# Shaping a minibinder for a bacterial mRNA interferase

Our target is a bacterial mRNA interferase: MSGLPYQWSVFVVDLDPAVGSEQVGRRPVLVVSREVANAALPVVTALPLTTLREGRRIYPNEVVLPAGTAGLDRDSVVMAHQIRTLSKQRLGALLGRIDDPLLRTAVRAALHVQLDLNS

We start from this minibinder: MDDEFEEFAKKAEKTSAKVLKLQMKQALRRYNSLKKSGDSNSDIAKIALFMFKIYKKAYLKKLQ

The two are predicted to dock like this:
């Protein structure tokens, strides 16, 4: 059971309590931290997801995930602007993993936009 | 490359035209954002442009 990779996994977490415009409640999060760091630290770095709603504007620091991706039952949006450090103890149910290389690349590109990561 | 393209085509068959259009638009907006920031890292910008072209092709195929 143990030893499953954290990176690219989608877990359910409780994001309460939160401050201001931060995302709150129980929701899926996508772990993006590299596995060497995940193995060495009691925390992970993750991006919350929200359900894709009709008419929602989607920004360059976000990624649309089709329903079925990583066990998600709805079309969803990964929000790089809501990046969080989370204790591994807060990670709830594992929904699945993103195995699509194009979606992983899109997430990396959204992080570059959000964090201004110039080479 | 042929194997990766084939796997993408399979996933695109399962993706709605609405979502493919959003993915295509996101890829273009991401490319433009990387250019405007003065990012001279052509690798990341080239990848974003490549993704736009892939999603555009898949989207247009759904319209046929």
């Amino acid at each position: 059971m143990s030893g499953l990779p954290y990176q690219w996994s989608v877990f359910v977490v409780d994001l309460d309590p939160a401050v201001g415009s931060e995302q709150v409640g129980r929701r899926p999060v996508l772990v993006v931290s590299r596995e060497v760091a995940n193995a060495a630290l009691p925390v992970v770095t993750a991006l919350p997801l929200t359900t894709l709603r009709e008419g929602r504007r989607i920004y360059p620091n976000e990624v649309v995930l089709p329903a079925g991706t990583a066990g998600l039952d709805r079309d969803s949006v990964v929000m790089a602007h809501q990046i969080r450090t989370l204790s591994k103890q807060r990670l709830g149910a594992l929904l699945g993993r993103i195995d699509d290389p194009l979606l992983r690349t899109a997430v990396r590109a959204a992080l570059h936009v959000q964090l201004d990561l110039n080479s | 490359m042929d194997d990766e393209f084939e796997e993408f085509a399979k996933k695109a068959e399962k993706t709605s035209a609405k979502v493919l259009k959003l993915q295509m638009k996101q890829a273009l907006r991401r490319y433009n954002s990387l250019k405007k920031s003065g990012d001279s890292n052509s690798d990341i910008a080239k990848i974003a442009l490549f993704m736009f072209k892939i999603y555009k092709k898949a989207y247009l195929k759904k319209l046929q």

Every structure and outcome here is a computer prediction, not a laboratory measurement.

## Round 1

Let's begin with the binder swap Gln23Met, which ranks about the same as the starting design. On the binder's second helix, glutamine only grazes the target's Val64, Pro66 and Leu103. Methionine settles against the first two, to no clear benefit. The starting design remains our template, the best so far.

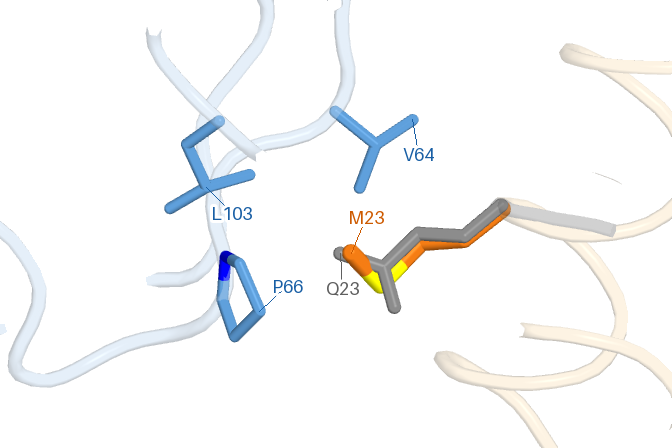
Gln23Met, with the old side chain gray, the new one orange, and target Val64, Pro66 and Leu103 blue. These views use one predicted model apiece and draw its polar contacts as dashes; some don't hold up in repeat predictions, and the text doesn't count them.

## Round 2

Next comes Gln26Asn, which ranks far better and becomes the template. In the second helix, glutamine lies against the target's Ile58 and Val63 and hydrogen-bonds to its backbone at Glu62 and Val64. Asparagine keeps Ile58 but bonds at Tyr59 and Glu62. The same amide, held one carbon closer, may fit this loop better.

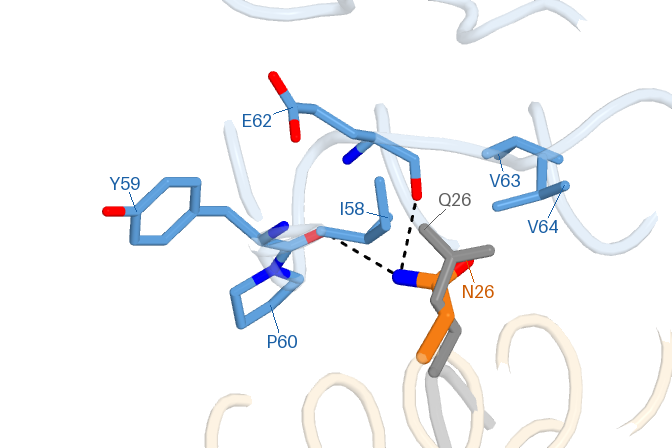
Gln26Asn beside target Ile58, Tyr59, Glu62, Val63 and Val64.

## Round 3

With Arg30His + Ile44Leu + Met51Gln, the design ranks far worse, so we drop it. In the template, Arg30 bonds to the target backbone at Pro60 and Glu62, while Ile44 and Met51, on the third helix, rest on a target helix. The variant cannot be placed reliably, leaving no new contacts to interpret.

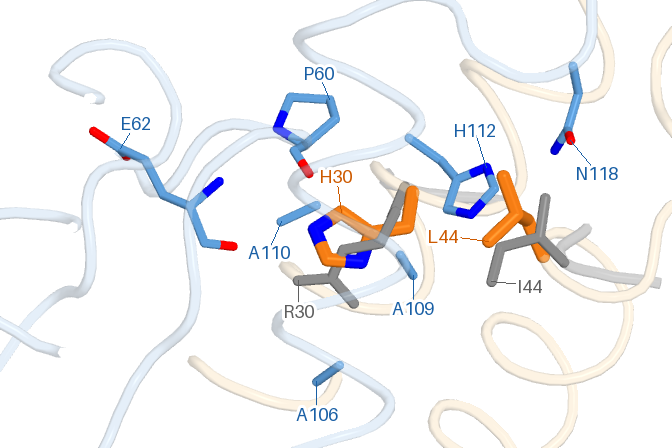
Arg30His + Ile44Leu, overlaid on the template's pose, near target Pro60, Glu62, Ala109 and His112.

## Round 4

Now take Glu4Trp + Ser42Asn + Ile44Asn: it ranks far worse and is set aside. Tryptophan keeps glutamate's contact with target Pro101, and the binder's loop residue 42 now just brushes target Asn118. Asn44 retains the target's Ala109 but loses His112. A small polar group may suit that surface poorly, though three swaps share the result.

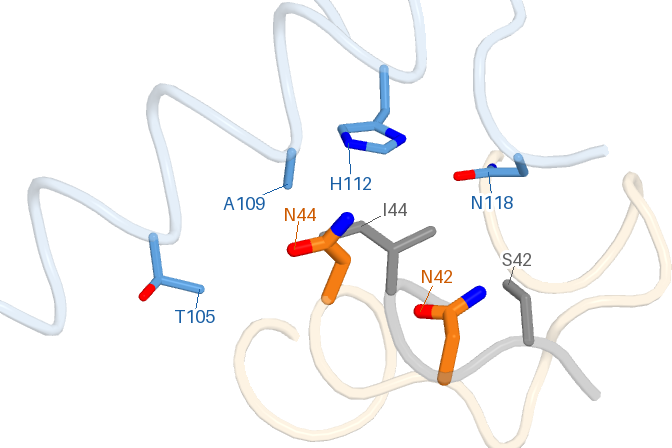
Ile44Asn + Ser42Asn near target Ala109, His112 and Asn118.

## Round 5

Phe8Arg + Thr15Val + Asn26Ile ranks worse, and the template stays. Arg8, on the first helix, remains against target Leu102 and adds a salt bridge to Asp100, while Val15 keeps target Pro66. Ile26 leans on the target's Ile58 and Tyr59, but its hydrocarbon side chain cannot make asparagine's hydrogen bonds, a plausible cost.

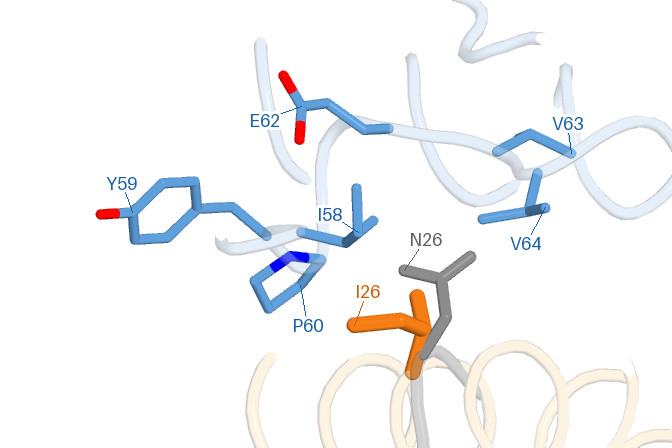
Asn26Ile beside target Ile58, Tyr59 and Glu62.

## Round 6

What about Arg30Lys? The ranking hardly moves, so we keep arginine. Reaching from the second helix, lysine preserves the bond to the target's Glu62 backbone, gives up the one to Pro60 and adds contact with Ala110. Elsewhere, the binder's Gln23 and Tyr55 gain contacts while Asn26 loses a hydrogen bond. Perhaps these changes cancel.

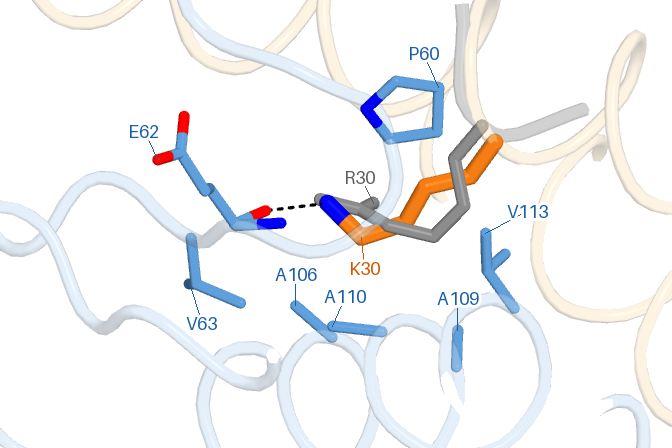
Arg30Lys among target Pro60, Glu62, Ala109 and Ala110.

## Round 7

Val19His + Ser33Leu + Leu34Tyr ranks far worse and goes no further. All three sit on the second helix. His19 adds a hydrogen bond to target Asp75, and residue 33 leaves target Pro60 for Val113, which Tyr34 also touches. The binder's Thr15 loses target Pro66, so the bulkier side chains may be shifting the whole fit.

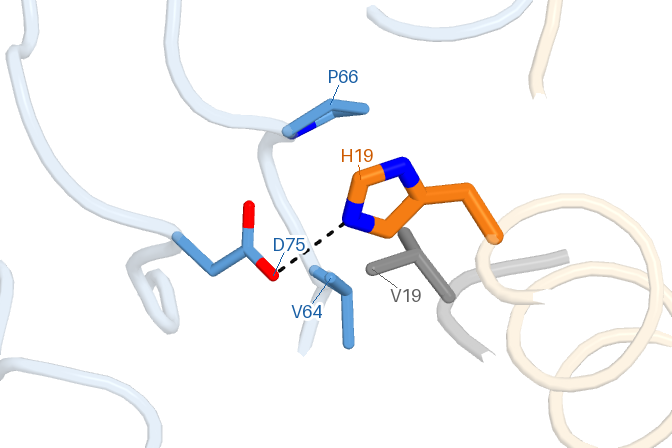
Val19His near target Val64, Pro66 and Asp75.

## Round 8

We turn to Val19Asn + Arg29Ala + Ser42Thr, which ranks far worse and is discarded. Asn19 gives up valine's packing against target Pro66, Ala29 loses arginine's bond to the target's Ile58 backbone, and Thr42 only skims target Asn118. The second helix appears to lose two supports, whose effects we cannot separate.

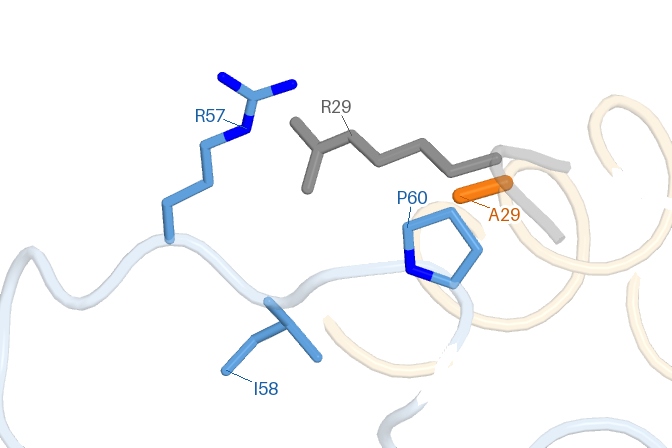
Arg29Ala beside target Arg57, Ile58 and Pro60.

## Round 9

Lys18Leu ranks about level with the template, which we keep. Lysine, early in the second helix, scarcely reaches target Glu54, and leucine finds no lasting partner. That suggests a position at the edge of the interface.

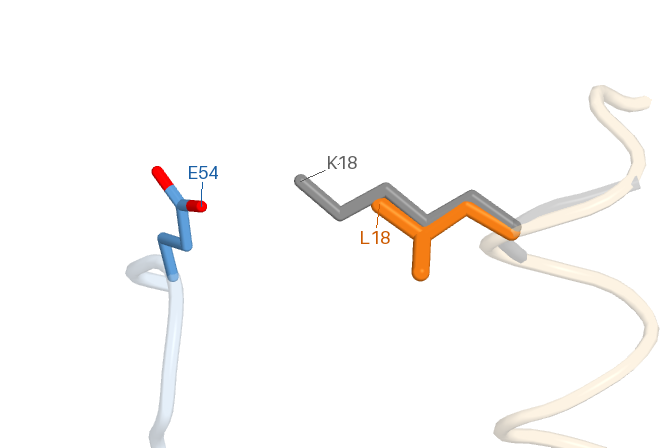
Lys18Leu with target Glu54.

## Round 10

Here is Arg30Ser. It ranks far worse, so arginine stays. No dependable pose emerges, but serine is presumably too short to reach the target backbone at Glu62. Recall that lysine is tolerated, while the histidine combination also lacks a reliable pose. Length, possibly with positive charge, seems to matter.

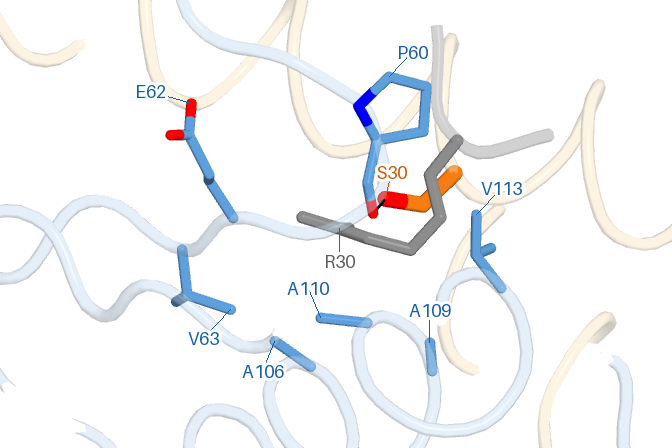
Arg30Ser with target Pro60, Glu62 and Ala109.

## Round 11

For Leu34Tyr + Ile44Leu + Met51Ala, the ranking is far worse, and the template holds. Tyr34 gains a bond to the target's Ala109 backbone, but Leu44 loses contact with that residue. Ala51 gives up most of methionine's packing against target Leu102 and Ala106. Thinner coverage of the target helix may be responsible, although the binder's Arg30 also loses its bond to target Pro60.

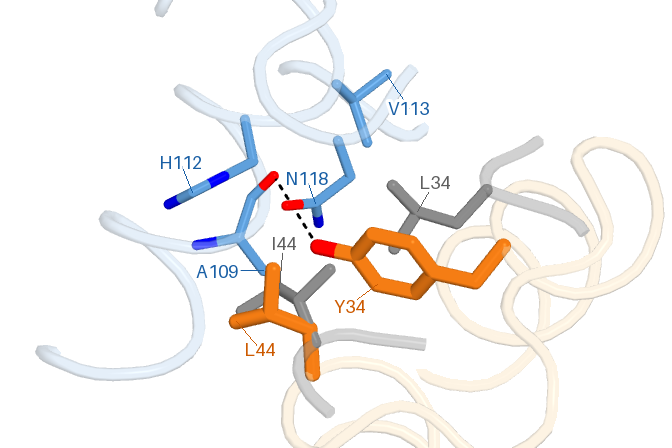
Leu34Tyr + Ile44Leu near target Ala109, His112 and Val113.

## Round 12

Now consider Thr15Tyr + Val19Ile + Arg30Lys, which ranks better and becomes our template. Residues 15 and 19 both stay against target Pro66, and tyrosine reaches from its loop to add a hydrogen bond to target Asp100. Lys30 makes the same contacts as in round 6. Since lysine alone leaves the ranking level, the gain may come from the other swaps or from the combination.

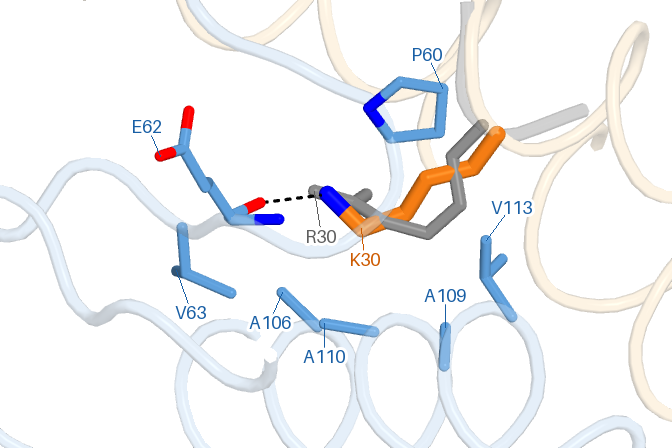
Arg30Lys beside target Pro60, Glu62, Ala109 and Ala110.

## Round 13

Gln23Asn ranks far worse, so glutamine remains. In this template it hydrogen-bonds to the target's Val64 backbone, whereas the shorter asparagine merely grazes Val64 and Leu103. Methionine is tolerated here in the starting design, so reach may matter more than the bond itself. Notice that the same shortening helps at position 26.

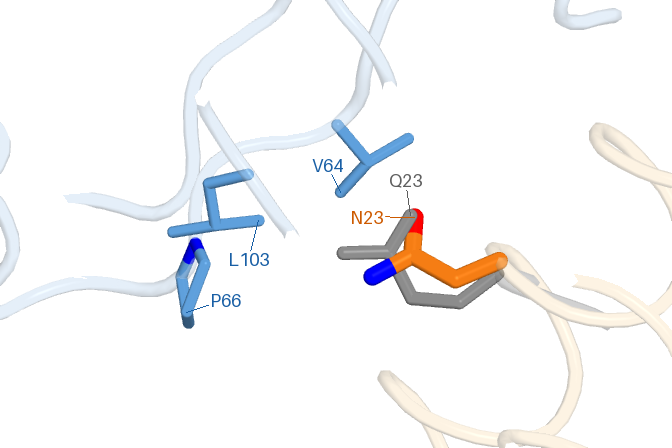
Gln23Asn near target Val64, Pro66 and Leu103.

## Round 14

With Ile44Met, the ranking is essentially unchanged, and we keep the template. Methionine preserves isoleucine's contacts with the target's Ala109 and His112 and extends to Arg108. Either nonpolar side chain seems adequate for this patch.

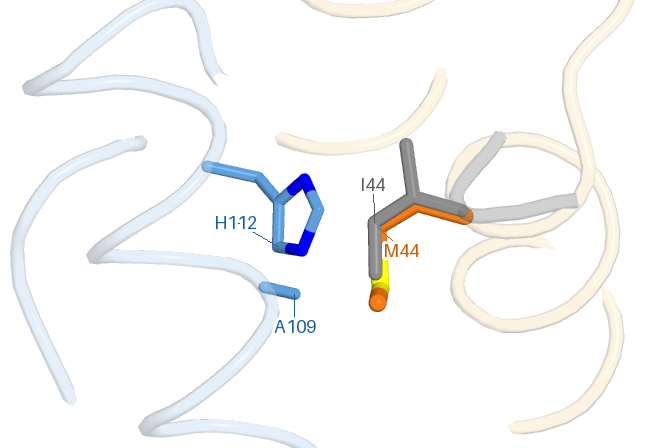
Ile44Met beside target Ala109 and His112.

## Round 15

Next is Asp2Glu, which ranks about the same and is not adopted. Neither acidic side chain, at the start of the binder's first helix, makes lasting contact with the target, which probably explains the indifference.

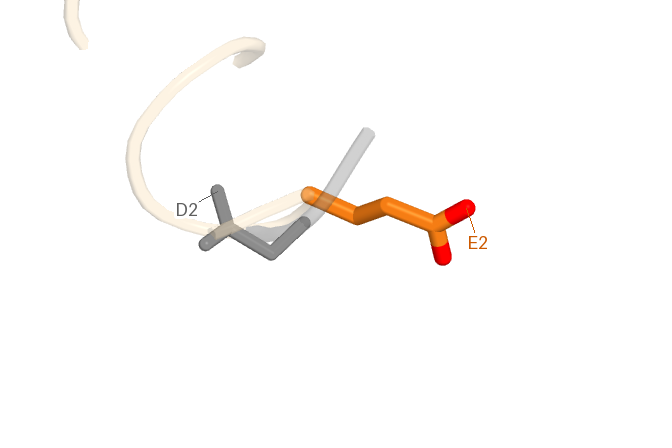
Asp2Glu, with no target residue close enough to draw.

## Round 16

Leu22Ile + Asp43Glu + Ile44Met ranks better, and all three swaps carry forward. On the second helix, residue 22 trades a glancing touch of target Leu52 for nonpolar packing against Val64. Residue 43 still has no steady partner, and Met44 again adds target Arg108. Given round 14, Ile22 is a plausible contributor, but it is never tested alone.

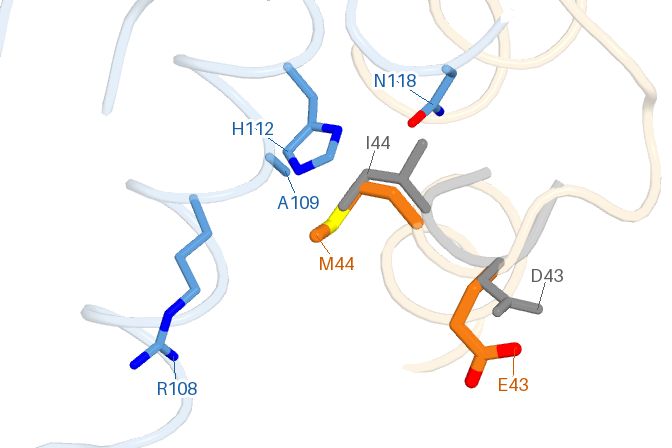
Ile44Met + Asp43Glu near target Arg108, Ala109 and His112.

## Round 17

Take Tyr15Leu + Arg29Val + Met44Ser: this ranks far worse and is left behind. Leu15 keeps target Pro66 but cannot bond to Asp100. Val29 trades the bond to the target's Ile58 backbone for contact with Pro60, and Ser44 retains only target Ala109. Lost hydrogen bonds and reduced packing could both contribute.

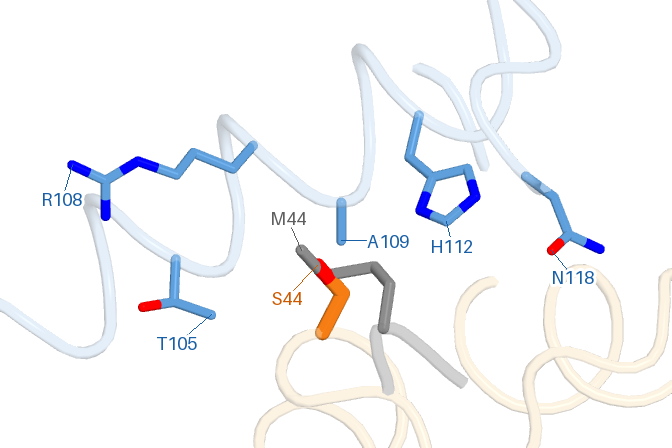
Met44Ser with target Arg108, Ala109 and His112.

## What this target wants

Our best design comes from round 16. It carries Thr15Tyr + Val19Ile + Leu22Ile + Gln26Asn + Arg30Lys + Asp43Glu + Ile44Met, ranks far better than the start and has a confidently predicted interface.

Here is its sequence: MDDEFEEFAKKAEKYSAKILKIQMKNALRKYNSLKKSGDSNSEMAKIALFMFKIYKKAYLKKLQ

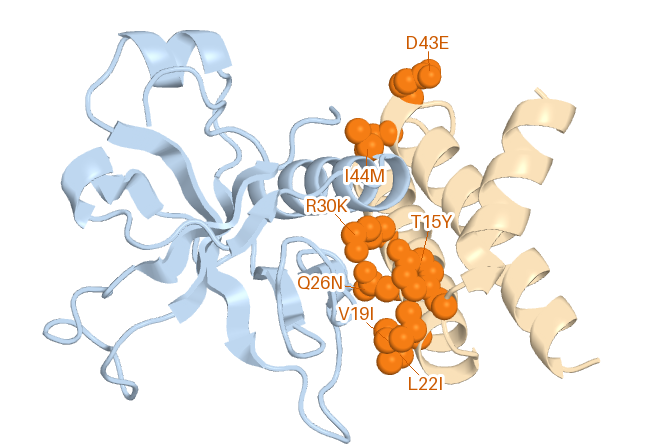
The final complex, with the target pale blue, the binder pale orange and side chains that differ from the start as orange spheres.

So what do the predictions favor? First, polar side chains of suitable length along the binder's second helix. Gln23, Arg29 and Lys30 bond to the target backbone at Val64, Ile58 and Glu62, respectively, and arginine also serves at 30. Asparagine at 26 gives the one large isolated gain, although in the final model it retains only its contact with target Ile58.

Second, they favor nonpolar packing around those bonds. The binder's Tyr15, Ile19 and Ile22 cover target Pro66 and Val64, with tyrosine also bonding to target Asp100. Its Phe8, Leu34, Met51, Ile54 and Tyr55, plus methionine or isoleucine at 44, line the target helix from Pro101 to Val113.

Finally, they disfavor shortening binder residue 23 to asparagine or 30 to serine. Less certainly, since the evidence comes from combined swaps, they disfavor isoleucine at 26, small residues at 29, small or polar ones at 44 and 51, polar ones at 19, and tyrosine at 34.